# A Minibinder Against an ASCH Domain-Containing Protein

The starting design was a helical minibinder of 63 residues that lay across the strands of its target, an ASCH domain-containing protein.

Target sequence: MNQKELIPNPEDRIMCVKVGKVKRENLYEMTRKYWKVDIIRARRATHVLAIVNGIVEEVYNPVDWKYTEDPKHIGRCEFLGVEDEHTTYIGKDVSAFYGKSQNPVKYINM

Starting binder: QDRFERVLKAIPSKPEEKKERIYKRFIDFFPSPEALEERLKKYKDDFSEEAKEILEAFKELKQ

Here is the predicted structure of the unmutated complex.
Amino acid sequence: MNQKELIPNPEDRIMCVKVGKVKRENLYEMTRKYWKVDIIRARRATHVLAIVNGIVEEVYNPVDWKYTEDPKHIGRCEFLGVEDEHTTYIGKDVSAFYGKSQNPVKYINM
Amino acid sequence: QDRFERVLKAIPSKPEEKKERIYKRFIDFFPSPEALEERLKKYKDDFSEEAKEILEAFKELKQ
């Protein structure tokens, strides 16, 4: 099935993160950590989009961020969040927003 | 301000299974019950019952 391109609401501050192909039950844990990002900027996000193969698999509303304490991930960040129950973004294609970028993190409206 | 308040206010409307999942996420994120309690006190007026449930669950798990 062809997937429609993401059309972001202008009020949403979106952080897209590329996660690998994972089973659904692990998606939150794979999405919430361990990102090399500016924590001040990350805290502005209203939506974190879990991206698998260019498609939005889930949308989280982050409510807190911290630096990861595990020494194997020094300088990386993680969030506490919940699924966005009102989202229309699940199933949308974000490939155009990434373009040729190799960065797994992409910001929209922020 | 802080999206923490939005999540806490939404908890009562969720099915019990989803509430338990959210509680576990809070417990996993904070290093101690005291750290979670400090965070929750910013919003305790509207969340006191939820705060007690989360804190009690956290204390039980850390014993």
């Amino acid at each position: 099935m062809n997937q429609k391109e993401l059309i972001p609401n202008p009020e949403d501050r979106i952080m897209c993160v590329k996660v690998g192909k994972v089973k659904r039950e692990n998606l939150y844990e794979m999405t919430r950590k361990y990102w090399k990002v500016d924590i001040i900027r990350a805290r502005r996000a209203t939506h974190v989009l879990a991206i698998v193969n260019g498609i939005v698999e889930e949308v989280y509303n982050p409510v807190d961020w911290k630096y990861t304490e595990d020494p194997k991930h020094i300088g990386r960040c993680e969030f506490l969040g919940v699924e966005d129950e009102h989202t229309t973004y699940i199933g949308k294609d974000v490939s155009a927003f990434y373009g040729k970028s190799q960065n797994p993190v992409k910001y929209i409206n922020m | 301000q802080d999206r923490f308040e939005r999540v806490l206010k939404a908890i009562p409307s969720k099915p019990e299974e989803k509430k338990e999942r959210i509680y576990k996420r809070f417990i996993d994120f904070f290093p101690s019950p005291e750290a979670l309690e400090e965070r929750l006190k910013k919003y305790k007026d509207d969340f006191s019952e939820e705060a007690k449930e989360i804190l009690e669950a956290f204390k039980e798990l850390k014993q």

The binder's first helix covered target Val63 and Val82, its second set Phe29 against target residues 64–66 and 78–80, and its third supplied a salt bridge to target Asp64. All structures and outcomes described here are computed predictions, unverified by measurement. Each mutant was made from the best design so far, called the template.

## 1. Positions 7 and 14

Binder valine 7 was changed to phenylalanine and lysine 14 to tyrosine. The valine had rested on target Val63 and Val82, and the lysine had paired with target Glu85.

The predicted effect was stronger binding, and this mutant became the template. Phe7 met the same valines, Tyr14 found no lasting partner, and binder Arg3 stopped touching target Val63. Fuller hydrophobic coverage may have outweighed the lost salt bridge, though neither change was tested alone.

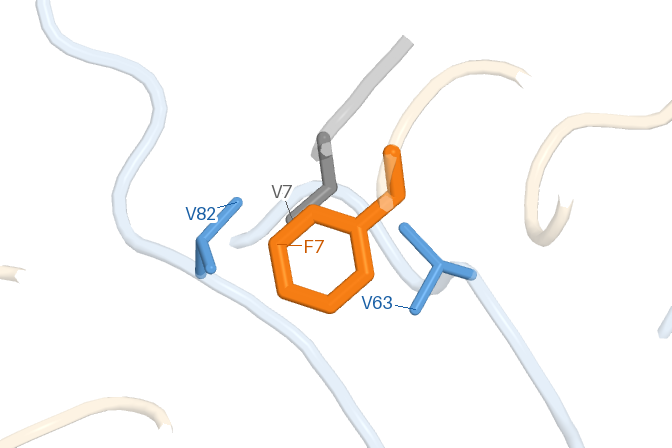
Valine 7 to phenylalanine beside target Val63 and Val82, with the old side chain gray, the new orange and target residues blue. These views use one predicted model apiece and draw its polar contacts as dashes; the text follows the consensus of the predictions, so the two can differ.

## 2. Positions 18, 30 and 31

The binder changes were lysine 18 to phenylalanine, phenylalanine 30 to leucine and proline 31 to aspartate. On the target, the lysine had paired with Glu85, the phenylalanine had grazed Asp64, Lys66 and Leu80, and the proline had touched Glu69.

So changed, the binder was predicted to bind far less strongly and could not be placed reliably. Removing a positive charge and adding a negative one near target glutamates may have contributed.

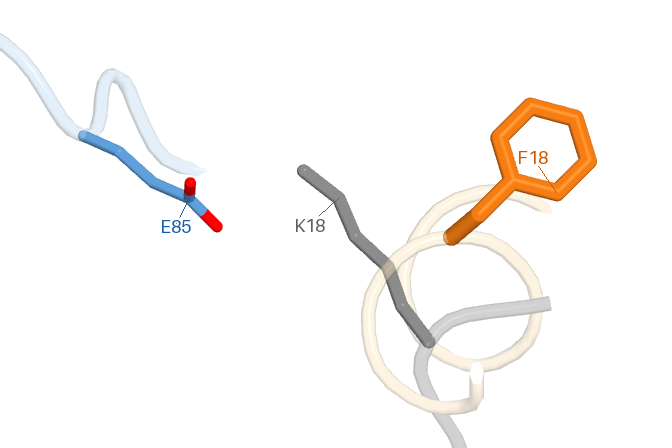
Lysine 18 to phenylalanine, overlaid on the template's pose near target Glu85.

## 3. Positions 21 and 29

Binder arginine 21 went to glutamate and phenylalanine 29 to asparagine. The arginine had only brushed target Glu83. The phenylalanine had nestled among target Asp64, Trp65, Lys66, Glu78, Phe79 and Leu80, with a backbone hydrogen bond to Lys66.

Here the changes sharply lowered predicted binding, leaving no dependable pose. A small polar amide probably could not replace the ring's broad packing surface.

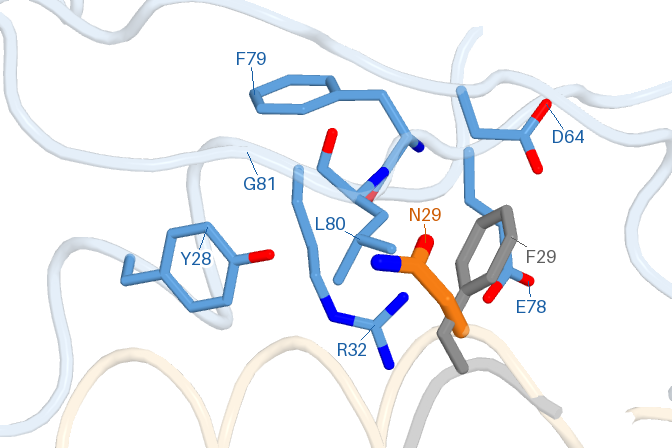
Phenylalanine 29 to asparagine, overlaid on the template's pose near target Asp64, Phe79 and Leu80.

## 4. Positions 25 and 29

Binder arginine 25 was changed to lysine and the closely packed phenylalanine 29 to tyrosine. On the target, the arginine had lain against Tyr28, hydrogen-bonded to the Gly81 backbone and paired with Glu83.

The computed result was much weaker binding, with no credible placement. Both changes look conservative, but lysine lacks arginine's flat array of hydrogen-bond donors, and tyrosine adds a hydroxyl that needs room and a partner. Either could have spoiled the fit.

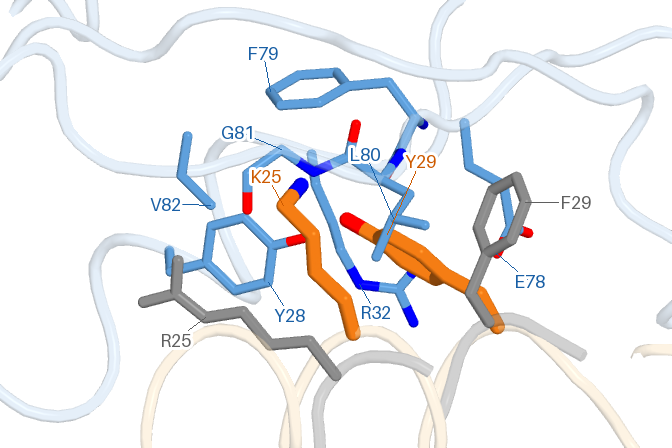
Phenylalanine 29 to tyrosine and arginine 25 to lysine, overlaid on the template's pose near target Tyr28, Leu80 and Gly81.

## 5. Positions 4, 21 and 26

The binder changes were phenylalanine 4 to asparagine, arginine 21 to tyrosine and phenylalanine 26 to methionine. The rings had covered target Val63 and Leu80, respectively, while the arginine had skimmed target Glu83.

Together they were a major setback for predicted binding. The binder's position became uncertain, perhaps because both helices gave up hydrophobic surface at once.

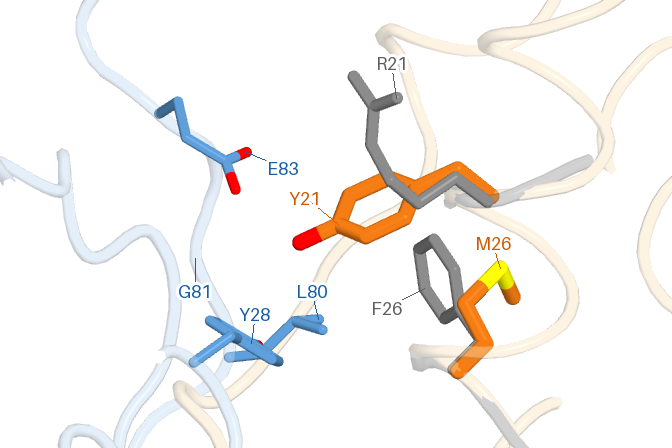
Arginine 21 to tyrosine and phenylalanine 26 to methionine, overlaid on the template's pose near target Leu80 and Glu83.

## 6. Positions 18 and 29

Binder lysine 18, the partner of target Glu85, went to tyrosine, and phenylalanine 29, seated on the target's strands, to valine.

This mutant was a far weaker predicted binder than the template and lacked a trustworthy pose. Valine is hydrophobic but was probably too short to replace the ring; the lost charge may also have mattered.

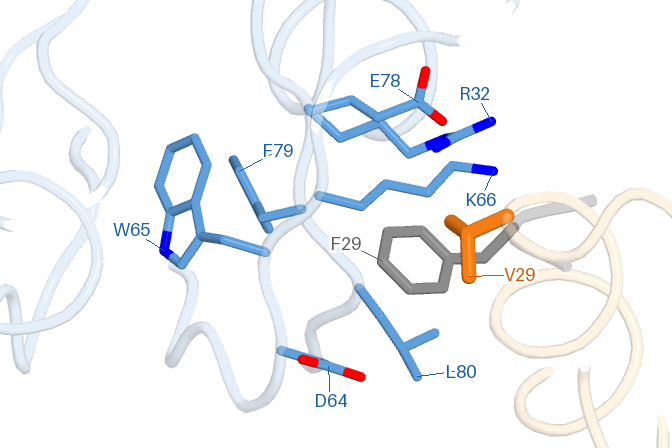
Phenylalanine 29 to valine, overlaid on the template's pose near target Trp65, Lys66 and Leu80.

## 7. Positions 3, 21 and 29

Binder arginines 3 and 21 were changed to glutamine, and phenylalanine 29 to tryptophan. Arg3 had hydrogen-bonded to the target backbone at Arg43, Arg44, Ala45 and Pro62, close to target Arg13. Binder Arg21 had grazed target Glu83, and the ring had lain on the strands.

The expected effect was weaker binding. Trp29 kept the old ring's neighbors but exchanged the backbone bond to target Lys66 for a hydrogen bond to target Asp64. The binder shifted: its Lys18 and Phe26 gained packing, while Gln3, Phe4 and Phe7 lost their contacts. A bulkier ring, lost anchoring at position 3, or both may have displaced the first helix.

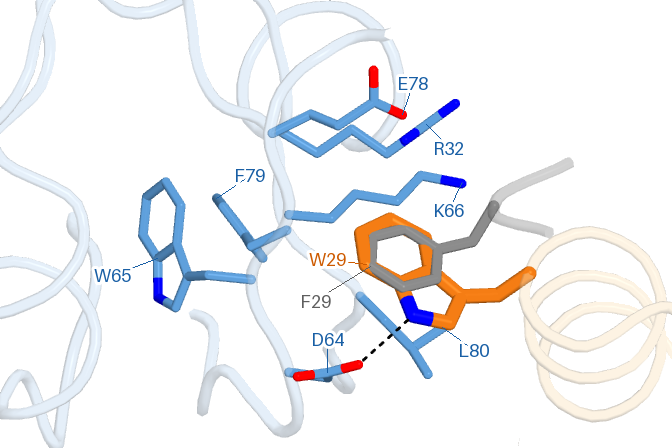
Phenylalanine 29 to tryptophan among target Asp64, Trp65, Lys66 and Leu80.

## 8. Positions 4, 7 and 18

The binder changes were phenylalanine 4 to tryptophan, phenylalanine 7 to lysine and lysine 18 to tyrosine. Both rings had touched target Val63, the second also Val82, and the lysine had paired with target Glu85.

With these changes the binder was expected to bind far less strongly, and no clear pose emerged. A charge facing the target's valines was a plausible cause, though not an isolated one.

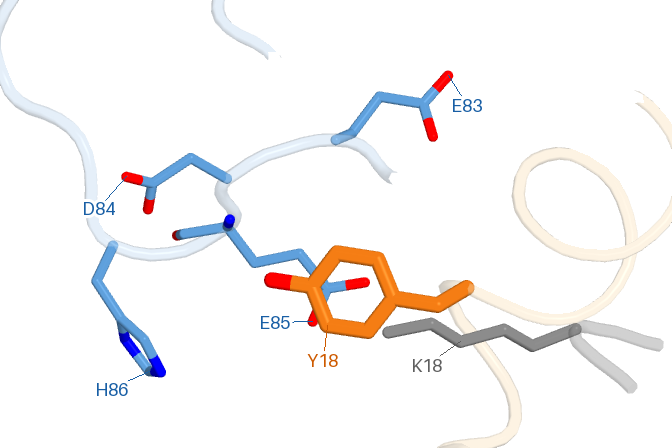
Lysine 18 to tyrosine, overlaid on the template's pose near target Glu83 and Glu85.

## 9. Positions 22, 25 and 28

Binder isoleucine 22 and arginine 25 went to tryptophan, and aspartate 28 to glutamate. On the target, the isoleucine had touched Val82, the arginine had engaged Tyr28, Gly81 and Glu83, and the aspartate had sat near Glu29.

Here modelled binding fell steeply, and placement was unreliable. The large indole rings may have crowded the second helix's contact face, and neither could replace the arginine's salt bridge.

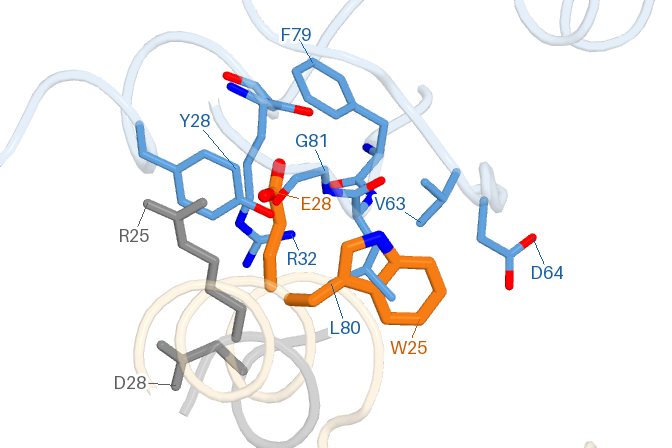
Arginine 25 to tryptophan and aspartate 28 to glutamate, overlaid on the template's pose near target Tyr28, Arg32 and Gly81.

## 10. Positions 2, 28 and 31

Binder aspartate 2 was changed to proline, aspartate 28 to valine and proline 31 to glycine. The first had no regular partner, the second faced the like charge of target Glu29, and the third touched target Glu69.

Computed binding was essentially unaltered, and the template stayed. Val28 brushed target Glu29 and Arg32, while binder Pro2 and Gly31 made no lasting contact. These positions seemed peripheral, although opposing effects could have cancelled.

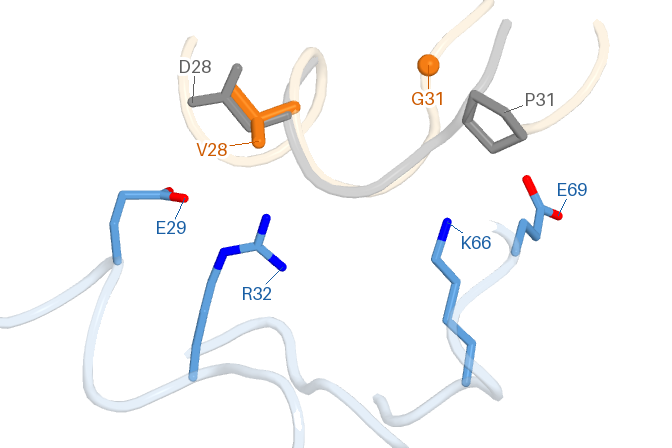
Aspartate 28 to valine and proline 31 to glycine near target Glu29, Arg32 and Glu69.

## 11. Positions 3 and 31

Binder arginine 3, which had hydrogen-bonded to the target backbone, went to serine, and proline 31, which had touched target Glu69, to aspartate.

The pair was a large setback for predicted binding. Neither new residue held a contact, the binder moved, and its Phe4 left target Val63. Serine was probably too short to reach the backbone, and target Glu69 may have repelled the aspartate.

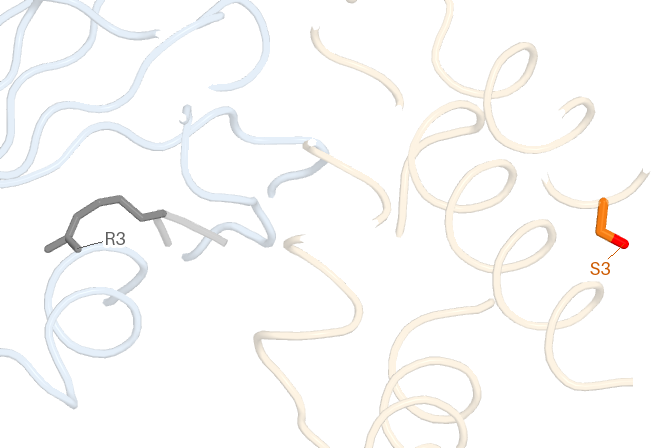
Arginine 3 to serine, with the template overlaid on the mutant's pose.

## 12. Positions 25, 29 and 30

The binder changes were arginine 25 to methionine, phenylalanine 29 to leucine and phenylalanine 30 to asparagine. The arginine had held target Tyr28, Gly81 and Glu83; the first ring had pressed on the strands and the second had skimmed them.

The mutant was a much weaker predicted binder than the template, with no convincing pose. Methionine cannot form a salt bridge and leucine lacks a flat aromatic face, so both may have contributed.

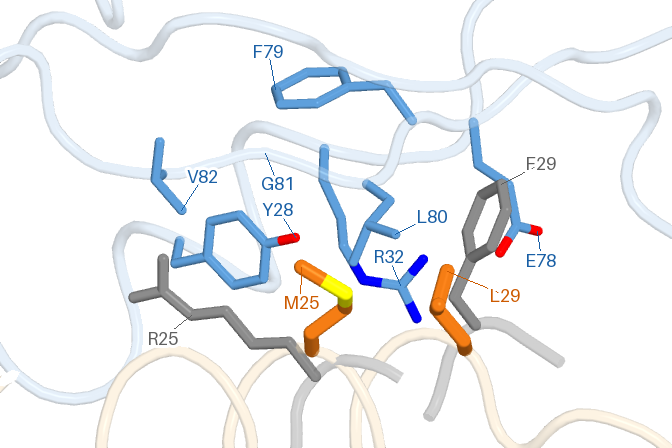
Phenylalanine 29 to leucine and arginine 25 to methionine, overlaid on the template's pose near target Tyr28, Leu80 and Gly81.

## 13. Positions 7, 27 and 45

Binder phenylalanine 7 was changed to leucine, isoleucine 27 to valine and aspartate 45 to lysine. Only the phenylalanine had consistently touched the target, at Val63 and Val82.

The predicted effect was stronger binding, and all three changes entered the template. Leu7 kept both valines, binder Arg3 replaced Phe4 against target Val63, and binder Val27 and Lys45 stayed off the interface. These contacts did not explain the gain.

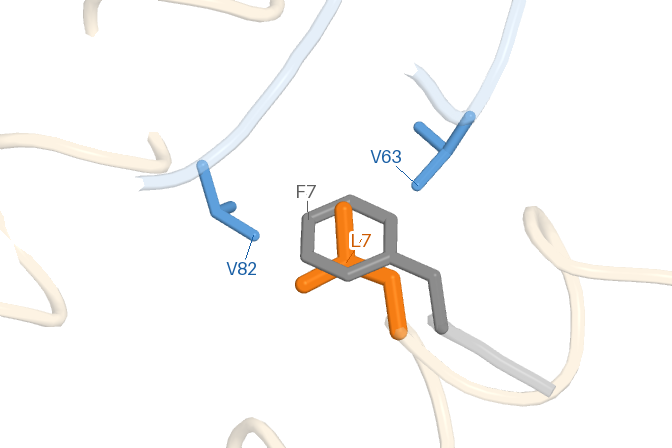
Phenylalanine 7 to leucine beside target Val63 and Val82.

## 14. Positions 3 and 7

Binder arginine 3 went to aspartate and leucine 7 to methionine. Both had touched target Val63. The arginine had also bonded to the target backbone at Arg43, Ala45 and Pro62, and the leucine had reached target Val82.

So changed, the binder was predicted to bind less strongly. Both positions kept their packing and binder Phe4 regained target Val63, but the hydrogen bonds vanished, probably because aspartate cannot donate to backbone carbonyls.

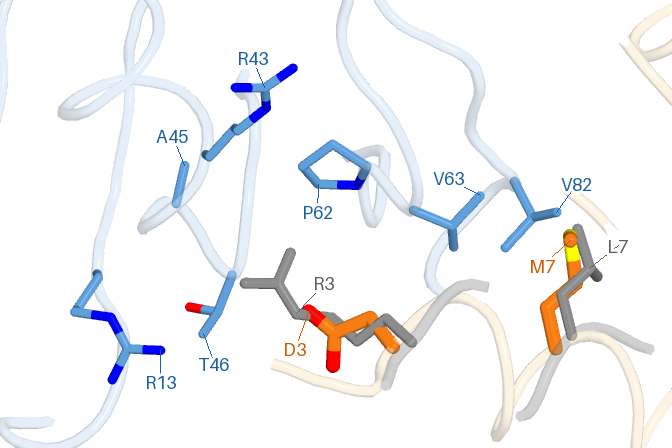
Arginine 3 to aspartate and leucine 7 to methionine near target Arg43, Ala45, Val63 and Val82.

## 15. Positions 28 and 39

Binder aspartate 28, near target Glu29, was changed to glutamine, and arginine 39, paired with target Asp64, to lysine.

Here predicted binding dropped greatly. The binder shifted, its Lys39 pairing with target Glu85 instead. Its Gln28 had no stable partner, and its Arg3 lost the bonds to target Arg43 and Ala45. Since position 28 had accepted valine, losing the arginine was the likelier cause.

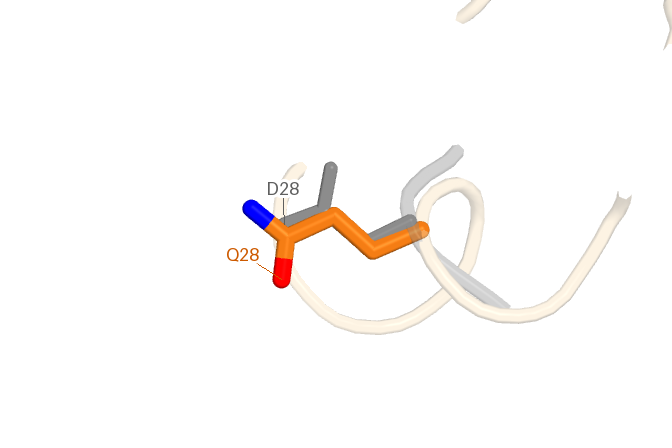
Aspartate 28 to glutamine, with the template overlaid on the mutant's pose.

## 16. Positions 25 and 28

Binder arginine 25 and aspartate 28 both went to glutamate. The former had engaged target Tyr28, Gly81 and Glu83, and the latter had neighbored target Glu29.

The computed outcome was far weaker binding. Glu25 kept only target Tyr28, binder Glu28 still faced a like charge, and binder Ile22 and Pro31 lost their packing. Reversing the charge beside target Glu83 probably loosened the second helix.

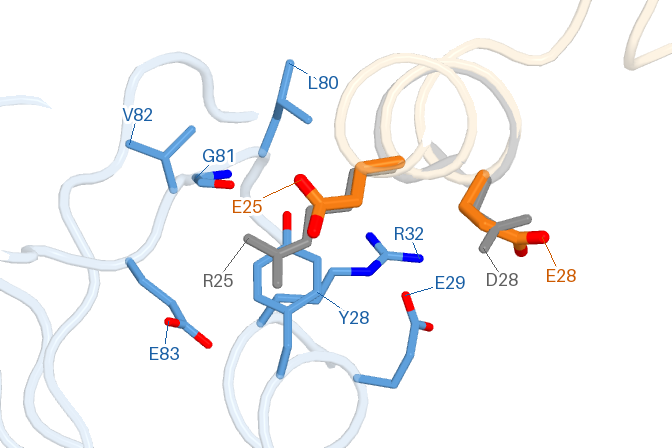
Arginine 25 and aspartate 28 to glutamate near target Tyr28, Glu29, Gly81 and Glu83.

## 17. Positions 22 and 29

Binder isoleucine 22, which had rested on target Val82, was changed to methionine, and phenylalanine 29, which had spanned the strands, to threonine.

These changes were a severe setback for modelled binding. Met22 still reached target Val82, but the threonine merely grazed target Leu80. The binder moved, and its Pro31 left target Glu69. Loss of the ring's packing again seemed the main cause.

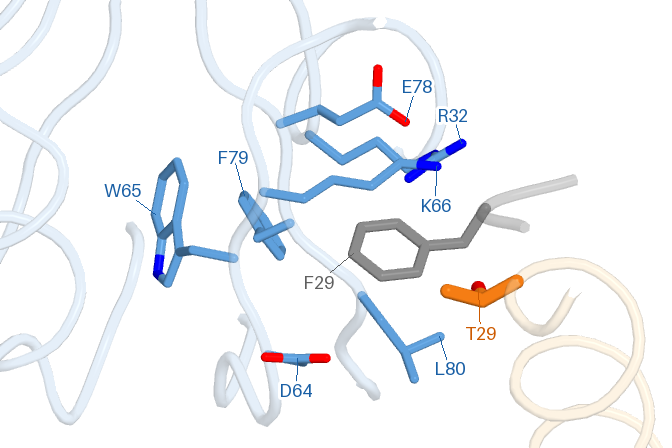
Phenylalanine 29 to threonine near target Asp64, Lys66 and Leu80.

## 18. Positions 3 and 7

Binder arginine 3 went to asparagine and leucine 7 to phenylalanine. On the target, the arginine had touched Val63 and bonded to the Arg43, Ala45 and Pro62 backbone, close to Arg13; the leucine had covered Val63 and Val82.

This mutant was a stronger predicted binder than the template and replaced it. Both positions kept their packing, and Asn3 retained the bonds to target Arg43 and Ala45. Binder Phe4 returned to target Val63 and binder Lys18 bonded to the target Glu83 backbone, while binder Pro31 left target Glu69. A neutral donor may have preserved the anchor without repelling target Arg13, although binder Arg6 now approached that charge and neither change was isolated.

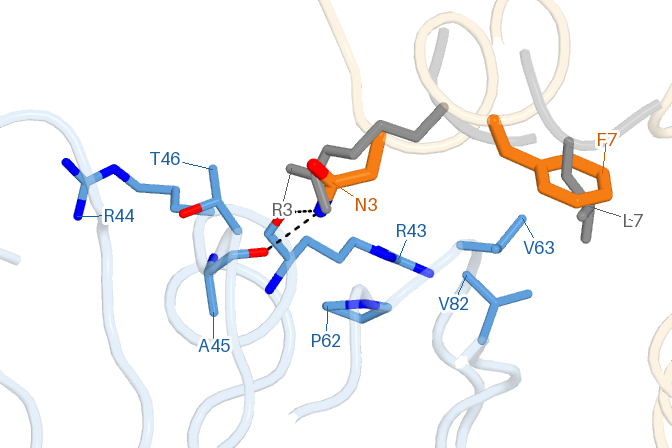
Arginine 3 to asparagine and leucine 7 to phenylalanine near target Arg43, Ala45, Val63 and Val82.

## What the target wants from a binder

Mutant 18 was the best design, predicted to bind far better than the start, with a confidently modelled interface. It carried forward Asn3, Phe7, Tyr14, Val27 and Lys45.

Final binder: QDNFERFLKAIPSYPEEKKERIYKRFVDFFPSPEALEERLKKYKKDFSEEAKEILEAFKELKQ

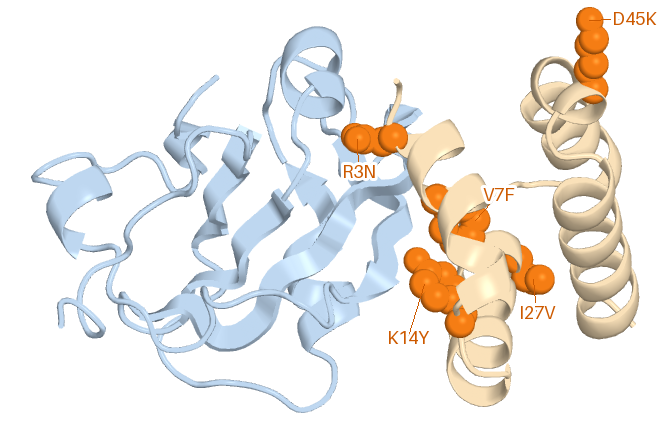
The final complex, with the target pale blue, the binder pale orange and side chains that differ from the start as orange spheres.

The predictions favor a binder with Phe29 seated on the target's strands and Arg25 linking target Tyr28, Gly81 and Glu83. Every mutant that replaced either fared worse, even with conservative substitutes, though always alongside other changes. At binder position 3 they favor a donor that reaches the target backbone, as asparagine and arginine did. Hydrophobic side chains at binder positions 4, 7, 22 and 26 suit target Val63, Leu80 and Val82, with phenylalanine or leucine serving at 7. Around this core, binder Lys18, Arg21 and Arg39 complement target Glu85, Glu83 and Asp64, respectively.

Binder positions 2, 28 and 31 appear more forgiving, although both mutants with Asp31 fared badly. The predictions argue against acidic side chains at 3 or 25, polar ones over the target's valines, and trading away the phenyl ring at 29.